Designing a minibinder against a Pseudonocardiaceae subtilisin inhibitor domain

The starting design is an 81-residue minibinder that lays one strand alongside a strand of its target, a subtilisin inhibitor domain-containing protein from Pseudonocardiaceae. Every structure and every verdict on binding here comes from computation, not measurement.

Target sequence: MAFFEPIGACVLALACMAPAQPAESTFQLTSHDTRGRVGTVSLTCEPTGGSHPRRGNACDKLSEVDGKFDRLRAEPRACTLEYNPVDVSAVGKWRGEPVTFRTSYANPCVADNESAGVFTF

Starting design: SNHSIGYKRDGDKVYVYDAPKKKEYEAKFNEKKGTVTFEKDGKKYRVTYTKERLDEILSGLKKLKAGELLSVPVDNIEEIN

In silico complex, binder last:
Amino acid sequence: MAFFEPIGACVLALACMAPAQPAESTFQLTSHDTRGRVGTVSLTCEPTGGSHPRRGNACDKLSEVDGKFDRLRAEPRACTLEYNPVDVSAVGKWRGEPVTFRTSYANPCVADNESAGVFTF
Amino acid sequence: SNHSIGYKRDGDKVYVYDAPKKKEYEAKFNEKKGTVTFEKDGKKYRVTYTKERLDEILSGLKKLKAGELLSVPVDNIEEIN
Repeated sequence: MAFFEPIGACVLALACMAPAQPAESTFQLTSHDTRGRVGTVSLTCEPTGGSHPRRGNACDKLSEVDGKFDRLRAEPRACTLEYNPVDVSAVGKWRGEPVTFRTSYANPCVADNESAGVFTF
Repeated sequence: SNHSIGYKRDGDKVYVYDAPKKKEYEAKFNEKKGTVTFEKDGKKYRVTYTKERLDEILSGLKKLKAGELLSVPVDNIEEIN
């Protein structure tokens, strides 16, 4: 961790740094395909954060369904007929309530569509 | 547990496709009721859509290419007697 000169920029302004608000919701999300690819990201919501590449969208979609992963959805979308399952999990809390979710989607296109992008990373 | 239905078109007929089993089940659309029904393993199922969603499904089916299905998120699939 690089340390900036703590005195020169903000001597009496230590109180000017707002404390980071703890996120209301936190998750570890995983995705595992049949070719051995494993993705793992962190996601926080309220405020949005973590390593998820589409974390803004993920938080928005989860808010629409009050954190109920099994109610995620998007618009109808053309996908291949290929069976190439994507196994996913979410473990964490939505607004303080514990959540564990696991499912398998028929292929990556279905996974992206049915999860509204929450398991696309 | 929430779900999607994959619809496949072959000519004028539409099927619900079960990708793990590689099986298809003829889907019957009732546009007036906003329903789609199909029979799988001796049981009948029904999905109800809004008019807007059913119109999107029908439009999407017309645009499908060979080797594609239309993935449609659904809230509930009812077993019916």

Binder Gly67, Leu69 and Ser71 form backbone hydrogen bonds with target Leu81, Cys79 and Arg77, respectively. Around this pairing, binder Leu64, Leu70 and Val72 cover the target from Pro76 to Ala78, while binder Tyr17, Ala19 and Pro20 meet target Leu81 and Tyr83. Salt bridges join binder Arg53 to target Glu75 and binder Asp75 to target Arg73. All changes below are made in the binder, and the starting design is the first running best.

1. R53N, L69Y and D75E alter both salt-bridging residues and the leucine lying against target Cys79 and Leu81. Predicted binding is weaker. The variant cannot be placed reliably on the target, so no contacts show which change is responsible.

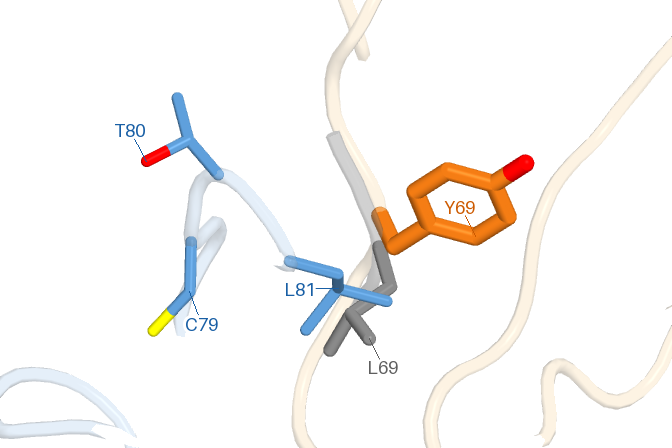
L69Y beside target Cys79, Thr80 and Leu81, with the old side chain gray, the new one orange and target residues blue. Only one of the repeated predictions is pictured each time, with dashes for its possible hydrogen bonds; the description keeps to bonds found in a majority of the models.

2. K8M and E68R replace peripheral residues: binder Lys8 grazes target Leu81, and binder Glu68 skims target Ala78, Cys79 and Leu81. The result is a poorer predicted binder. Its position on the target is uncertain, leaving the loss unexplained.

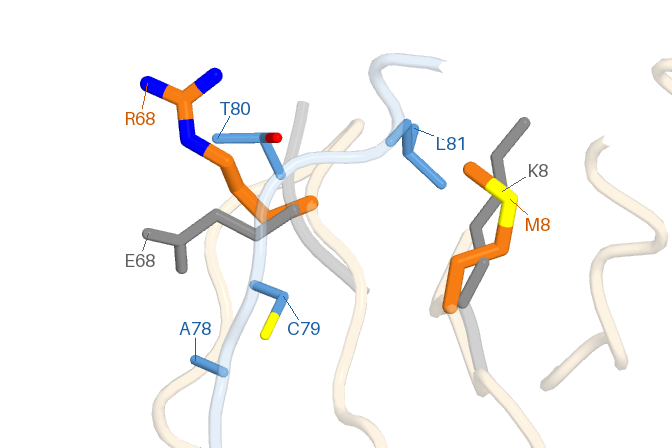
E68R and K8M, overlaid on the earlier design's pose, near target Ala78 through Leu81.

3. A19L enlarges a loop residue touching target Tyr83, and L69I reshapes the strand residue over target Cys79 and Leu81. The pair is expected to enhance affinity, and both changes enter the running best. Binder Ile69 preserves the leucine's contacts, while Leu19 reaches target Leu81 and Ala106 as well as Tyr83. Fuller coverage of this nonpolar patch is a plausible reason, although neither change is tested alone.

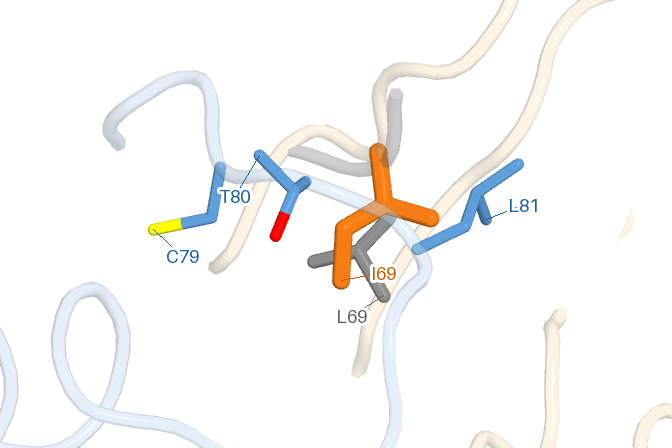
L69I beside target Cys79, Thr80 and Leu81.

4. S1G alters the binder's first residue, which has no lasting target contact, and I69Y puts an aromatic ring where isoleucine meets target Cys79 and Leu81. The combination is predicted to be damaging. Binder Tyr69 nevertheless keeps the backbone bond and adds target Thr80 and Val110, Leu19 gains target Glu82, and Gly1 brushes target Thr103. These contacts do not explain the loss, and they caution that touching more of a target need not mean fitting it better.

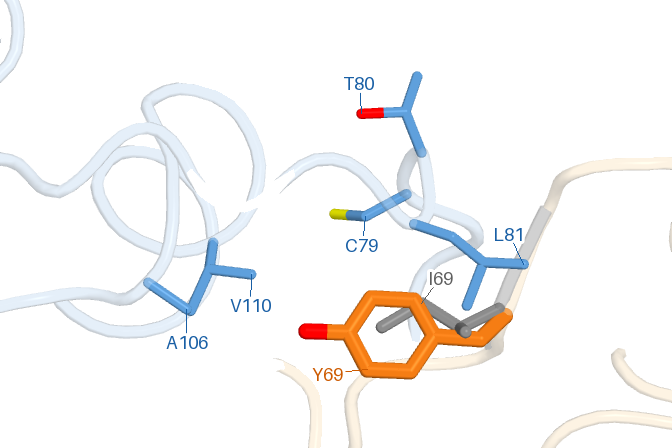
I69Y with target Cys79, Thr80, Leu81, Ala106 and Val110.

5. L19D puts a charge where leucine meets target Leu81, Tyr83 and Ala106, and L70A trims the side chain covering target Pro76 and Arg77. Predicted binding is much weaker, and no dependable arrangement of the complex emerges. A carboxylate is costly to bury and alanine covers less surface, so either change could contribute.

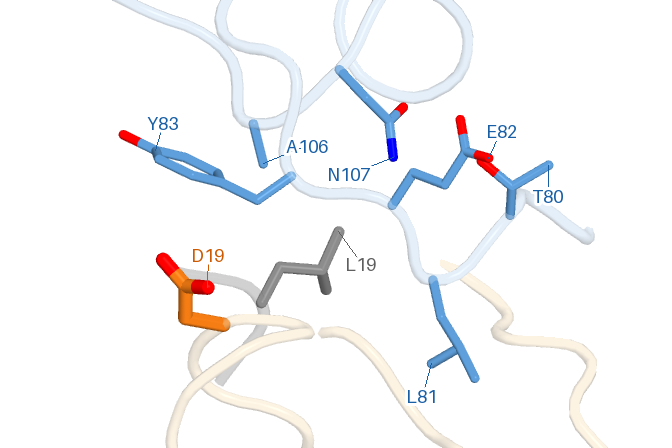
L19D, overlaid on the earlier design's pose, near target Leu81, Tyr83 and Ala106.

6. G6A adds a methyl group in the binder's first strand, and Y15F removes a hydroxyl in its second. Neither original residue touches the target consistently. This is a far better predicted binder, and it becomes the running best. The new residues also lack steady target contacts, so the interface offers no direct explanation. Alanine restricts the backbone and phenylalanine is easier to bury than tyrosine, so one or both may steady the binder's own fold.

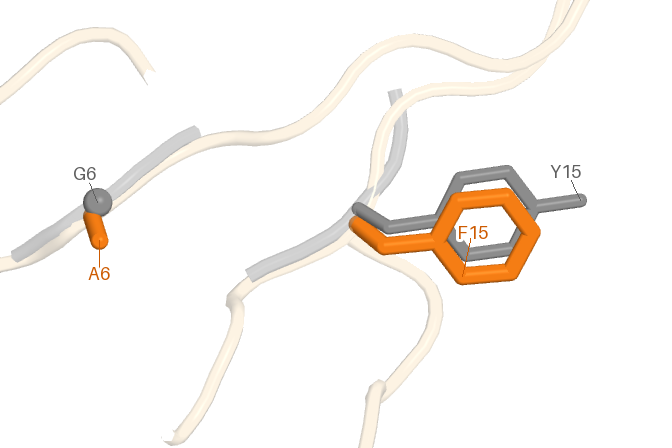
G6A and Y15F, with no target residue near enough to be drawn.

7. L19A shortens the leucine on target Leu81, Tyr83 and Ala106, while L70R replaces the one on target Pro76 and Arg77. Together they are expected to reduce affinity sharply, and the binder's placement becomes uncertain. Returning to alanine probably gives up nonpolar contact, and the new arginine may be repelled by target Arg77.

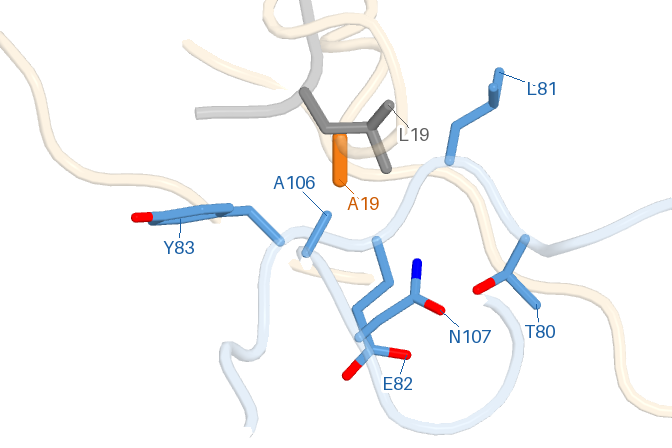
L19A near target Leu81, Tyr83 and Ala106.

8. G67V adds a branched side chain to the glycine whose backbone bonds to target Leu81, and E68F replaces the glutamate skimming target Ala78, Cys79 and Leu81. The pair is predicted to be severely damaging and yields no trustworthy complex. One possibility is that the loop entering the paired strand needs a backbone shape that glycine adopts more easily than valine.

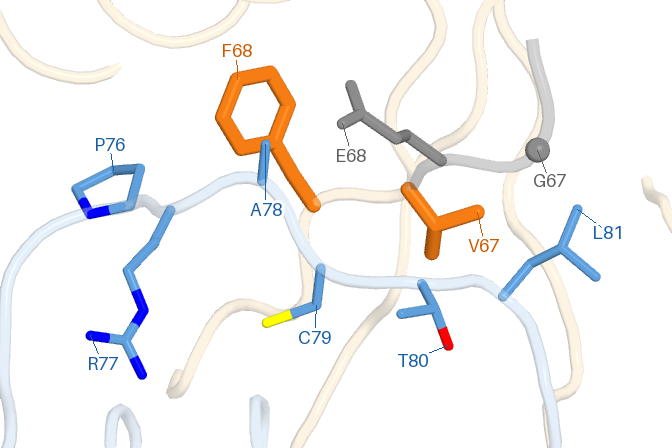
G67V and E68F, overlaid on the earlier design's pose, along target Pro76 through Leu81.

9. P20Y, R53K and E68F replace the proline on target Tyr83, the arginine engaging target Glu75 and Pro76, and the glutamate lightly touching the target strand. Predicted binding falls steeply. Binder Tyr20 adds target Ala106, Phe68 rests against target Cys79 and Thr80, and Glu56 gains target Pro76. Binder Lys53 stays on that proline but loses the salt bridge. The cost could lie there, in a loop loosened by losing proline, or in the replacement of Glu68.

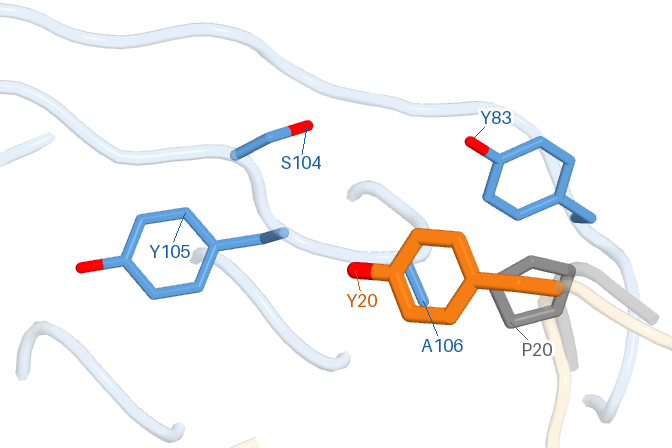
P20Y with target Tyr83, Ser104, Tyr105 and Ala106.

10. P20D and R53E introduce acids at positions touching target Tyr83 and target Glu75 and Pro76, respectively, while I69A shrinks the residue over target Cys79 and Leu81. The variant is a much poorer predicted binder. Binder Asp20 still meets target Tyr83, and Glu53 finds a new salt bridge with target Arg73. Binder Ala69 retains its backbone bond but no longer nestles against target Cys79, suggesting that strand pairing needs side-chain support, though the acids may share the blame.

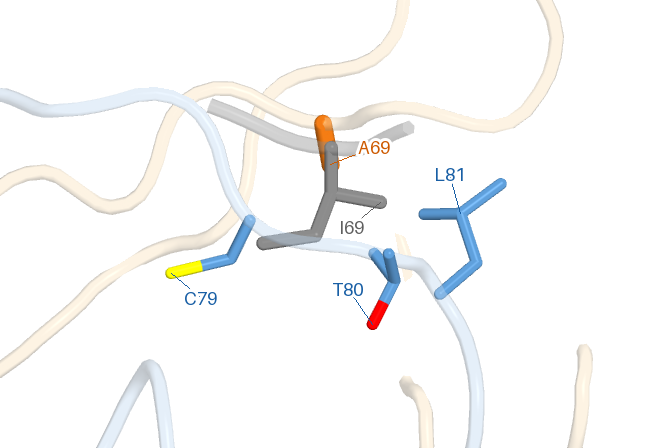
I69A beside target Cys79, Thr80 and Leu81.

11. L19E makes the residue on target Leu81, Tyr83 and Ala106 acidic, and E68M removes the acid grazing the target strand. A large drop in affinity is expected. Without a reliable complex the cause is uncertain, but as with L19D, a charge probably suits this nonpolar patch poorly.

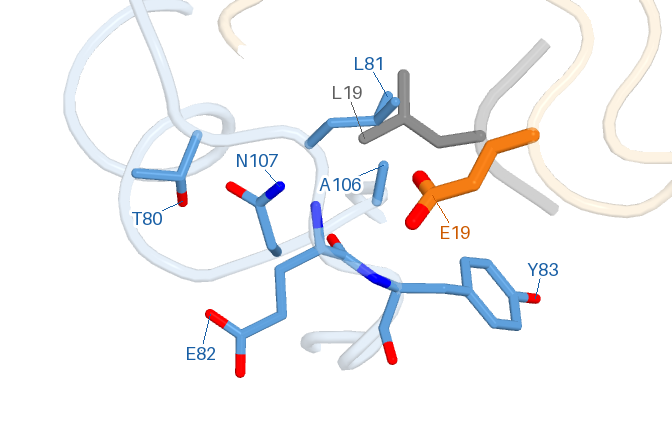
L19E near target Leu81, Glu82, Tyr83 and Ala106.

12. S4K replaces a serine hydrogen-bonded to target Glu114, P20D the proline on target Tyr83, and I69L the isoleucine on target Cys79 and Leu81. Predicted binding is far weaker, with the binder's position unresolved. Leucine at 69 fits the starting interface, so suspicion leans toward the other two changes, without proof.

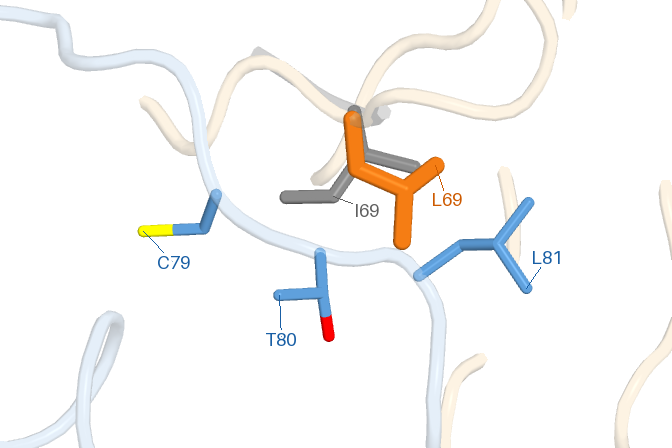
I69L, overlaid on the earlier design's pose, beside target Cys79, Thr80 and Leu81.

13. R53M replaces the arginine that pairs with target Glu75 and touches Pro76, and D75G removes the aspartate paired with target Arg73. The changes are predicted to be tolerated, leaving binding about level, and the running best stays as it is. Both salt bridges disappear, but binder Met53 holds on to target Pro76, joined by binder Glu56. The bridges may be worth little, as is common for charge pairs exposed to water, or the new packing may offset their loss.

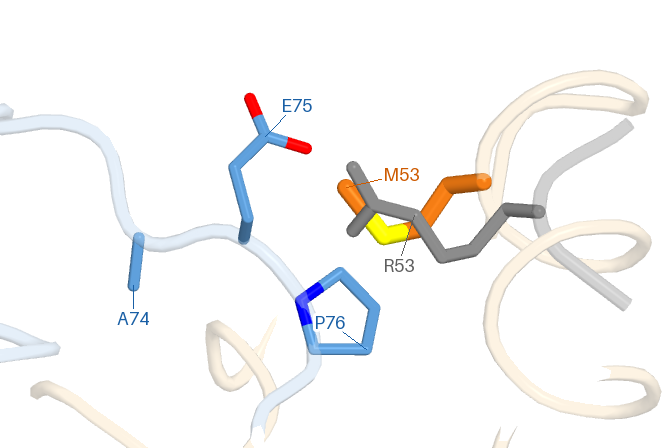
R53M near target Ala74, Glu75 and Pro76.

14. L64H puts a polar ring in place of the leucine against target Ala78, and E68I replaces the glutamate skimming the same target strand. The predicted effect is heavily damaging, and no clear binding geometry remains. Lost nonpolar cover is a possible cause. However, every variant replacing binder Glu68 has also fared worse, always in company with other changes.

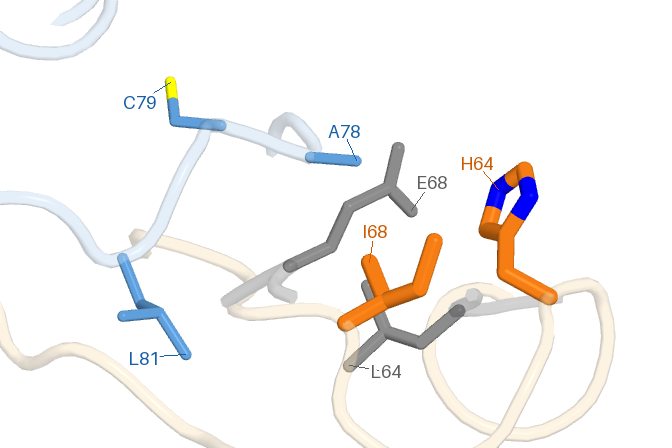
E68I and L64H, overlaid on the earlier design's pose, near target Ala78, Cys79 and Leu81.

15. H3R, L64Y and S71H alter a histidine grazing target Arg73, the leucine on target Ala78, and a serine whose backbone bonds to target Arg77 and Asn113. The set is expected to reduce affinity greatly. Binder His71 contacts target Cys79 and Val110 and hydrogen-bonds to target Asn113 and Glu114, while binder Arg3 only brushes that glutamate. Yet binder Tyr64 leaves target Ala78, and the backbone bond from binder Gly67 to target Leu81 is lost. Loosening this end of the pairing may outweigh the gains at the other.

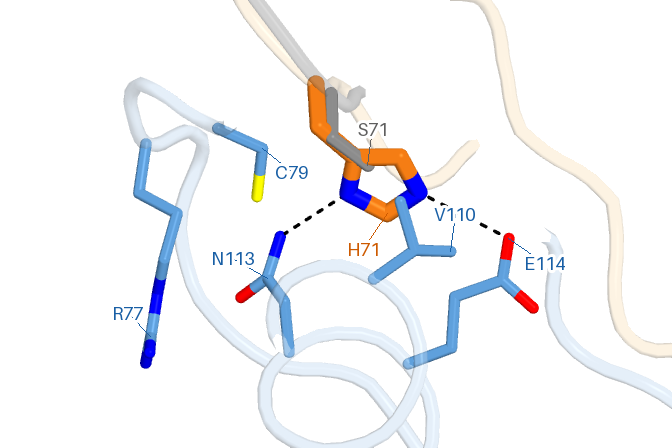
S71H among target Arg77, Cys79, Val110, Asn113 and Glu114.

16. E52D, R53M and L58K all lie in the binder's helix, and of the three old residues only Arg53 steadily engages the target, at Glu75 and Pro76. Predicted binding is stronger, and all three changes join the running best. Binder Met53 keeps the contact with target Pro76 without the salt bridge, while Asp52 and Lys58 make no lasting target contact. The contacts do not explain the gain, and no single change can be credited.

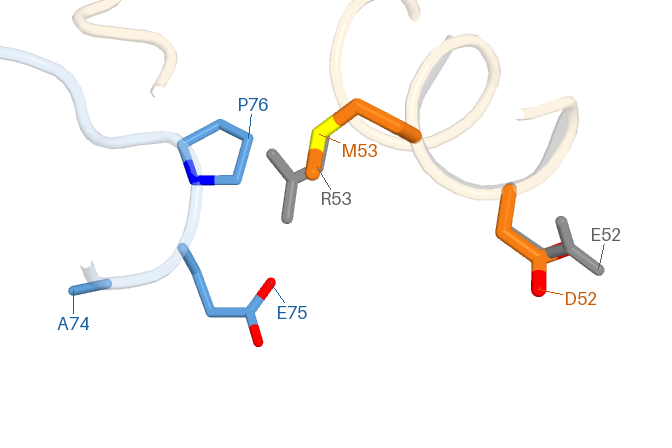
R53M and E52D near target Ala74, Glu75 and Pro76.

The design from trial 16 is the best overall. It carries G6A, Y15F, A19L, E52D, R53M, L58K and L69I, and is a far better predicted binder than the start. Its confidently modelled interface retains the strand pairing and also places binder Asn2 against target Asp70 and Arg71.

Final design: SNHSIAYKRDGDKVFVYDLPKKKEYEAKFNEKKGTVTFEKDGKKYRVTYTKDMLDEIKSGLKKLKAGEILSVPVDNIEEIN

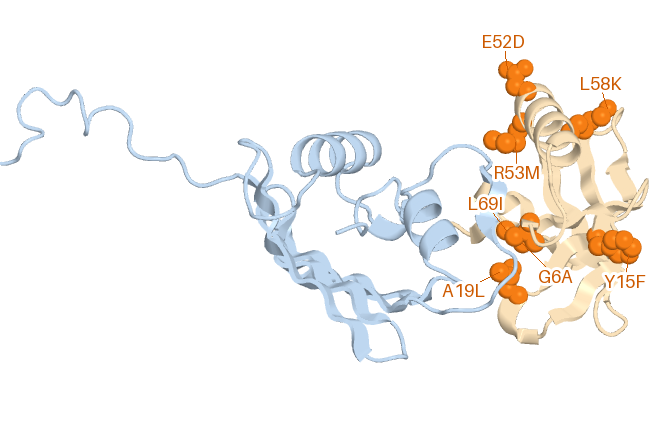
The final complex, with the target pale blue, the binder pale orange and side chains that differ from the start as orange spheres.

Against this target, the predictions favor a binder that pairs its backbone with target Arg77, Cys79 and Leu81 and surrounds that pairing with medium-sized nonpolar side chains. In the binder, this means glycine at 67, isoleucine at 69 and serine at 71, with leucines at 64 and 70 and valine at 72 covering target Pro76 to Ala78. Binder Leu19 and Pro20 suit the patch formed by target Leu81, Tyr83 and Ala106, and binder Ser4 supplies a hydrogen bond to target Glu114. Methionine serves at binder position 53, where the salt bridge appears dispensable. Binder Ala6 and Phe15 are favored as a pair despite lying outside the interface.

The predictions disfavor variants with charges at binder positions 19, 20 or 70, aromatic rings at 20, 64, 69 or 71, alanine at 19, 69 or 70, or replacements for Gly67 and Glu68. Because these changes always come in combinations, each is a warning rather than a rule.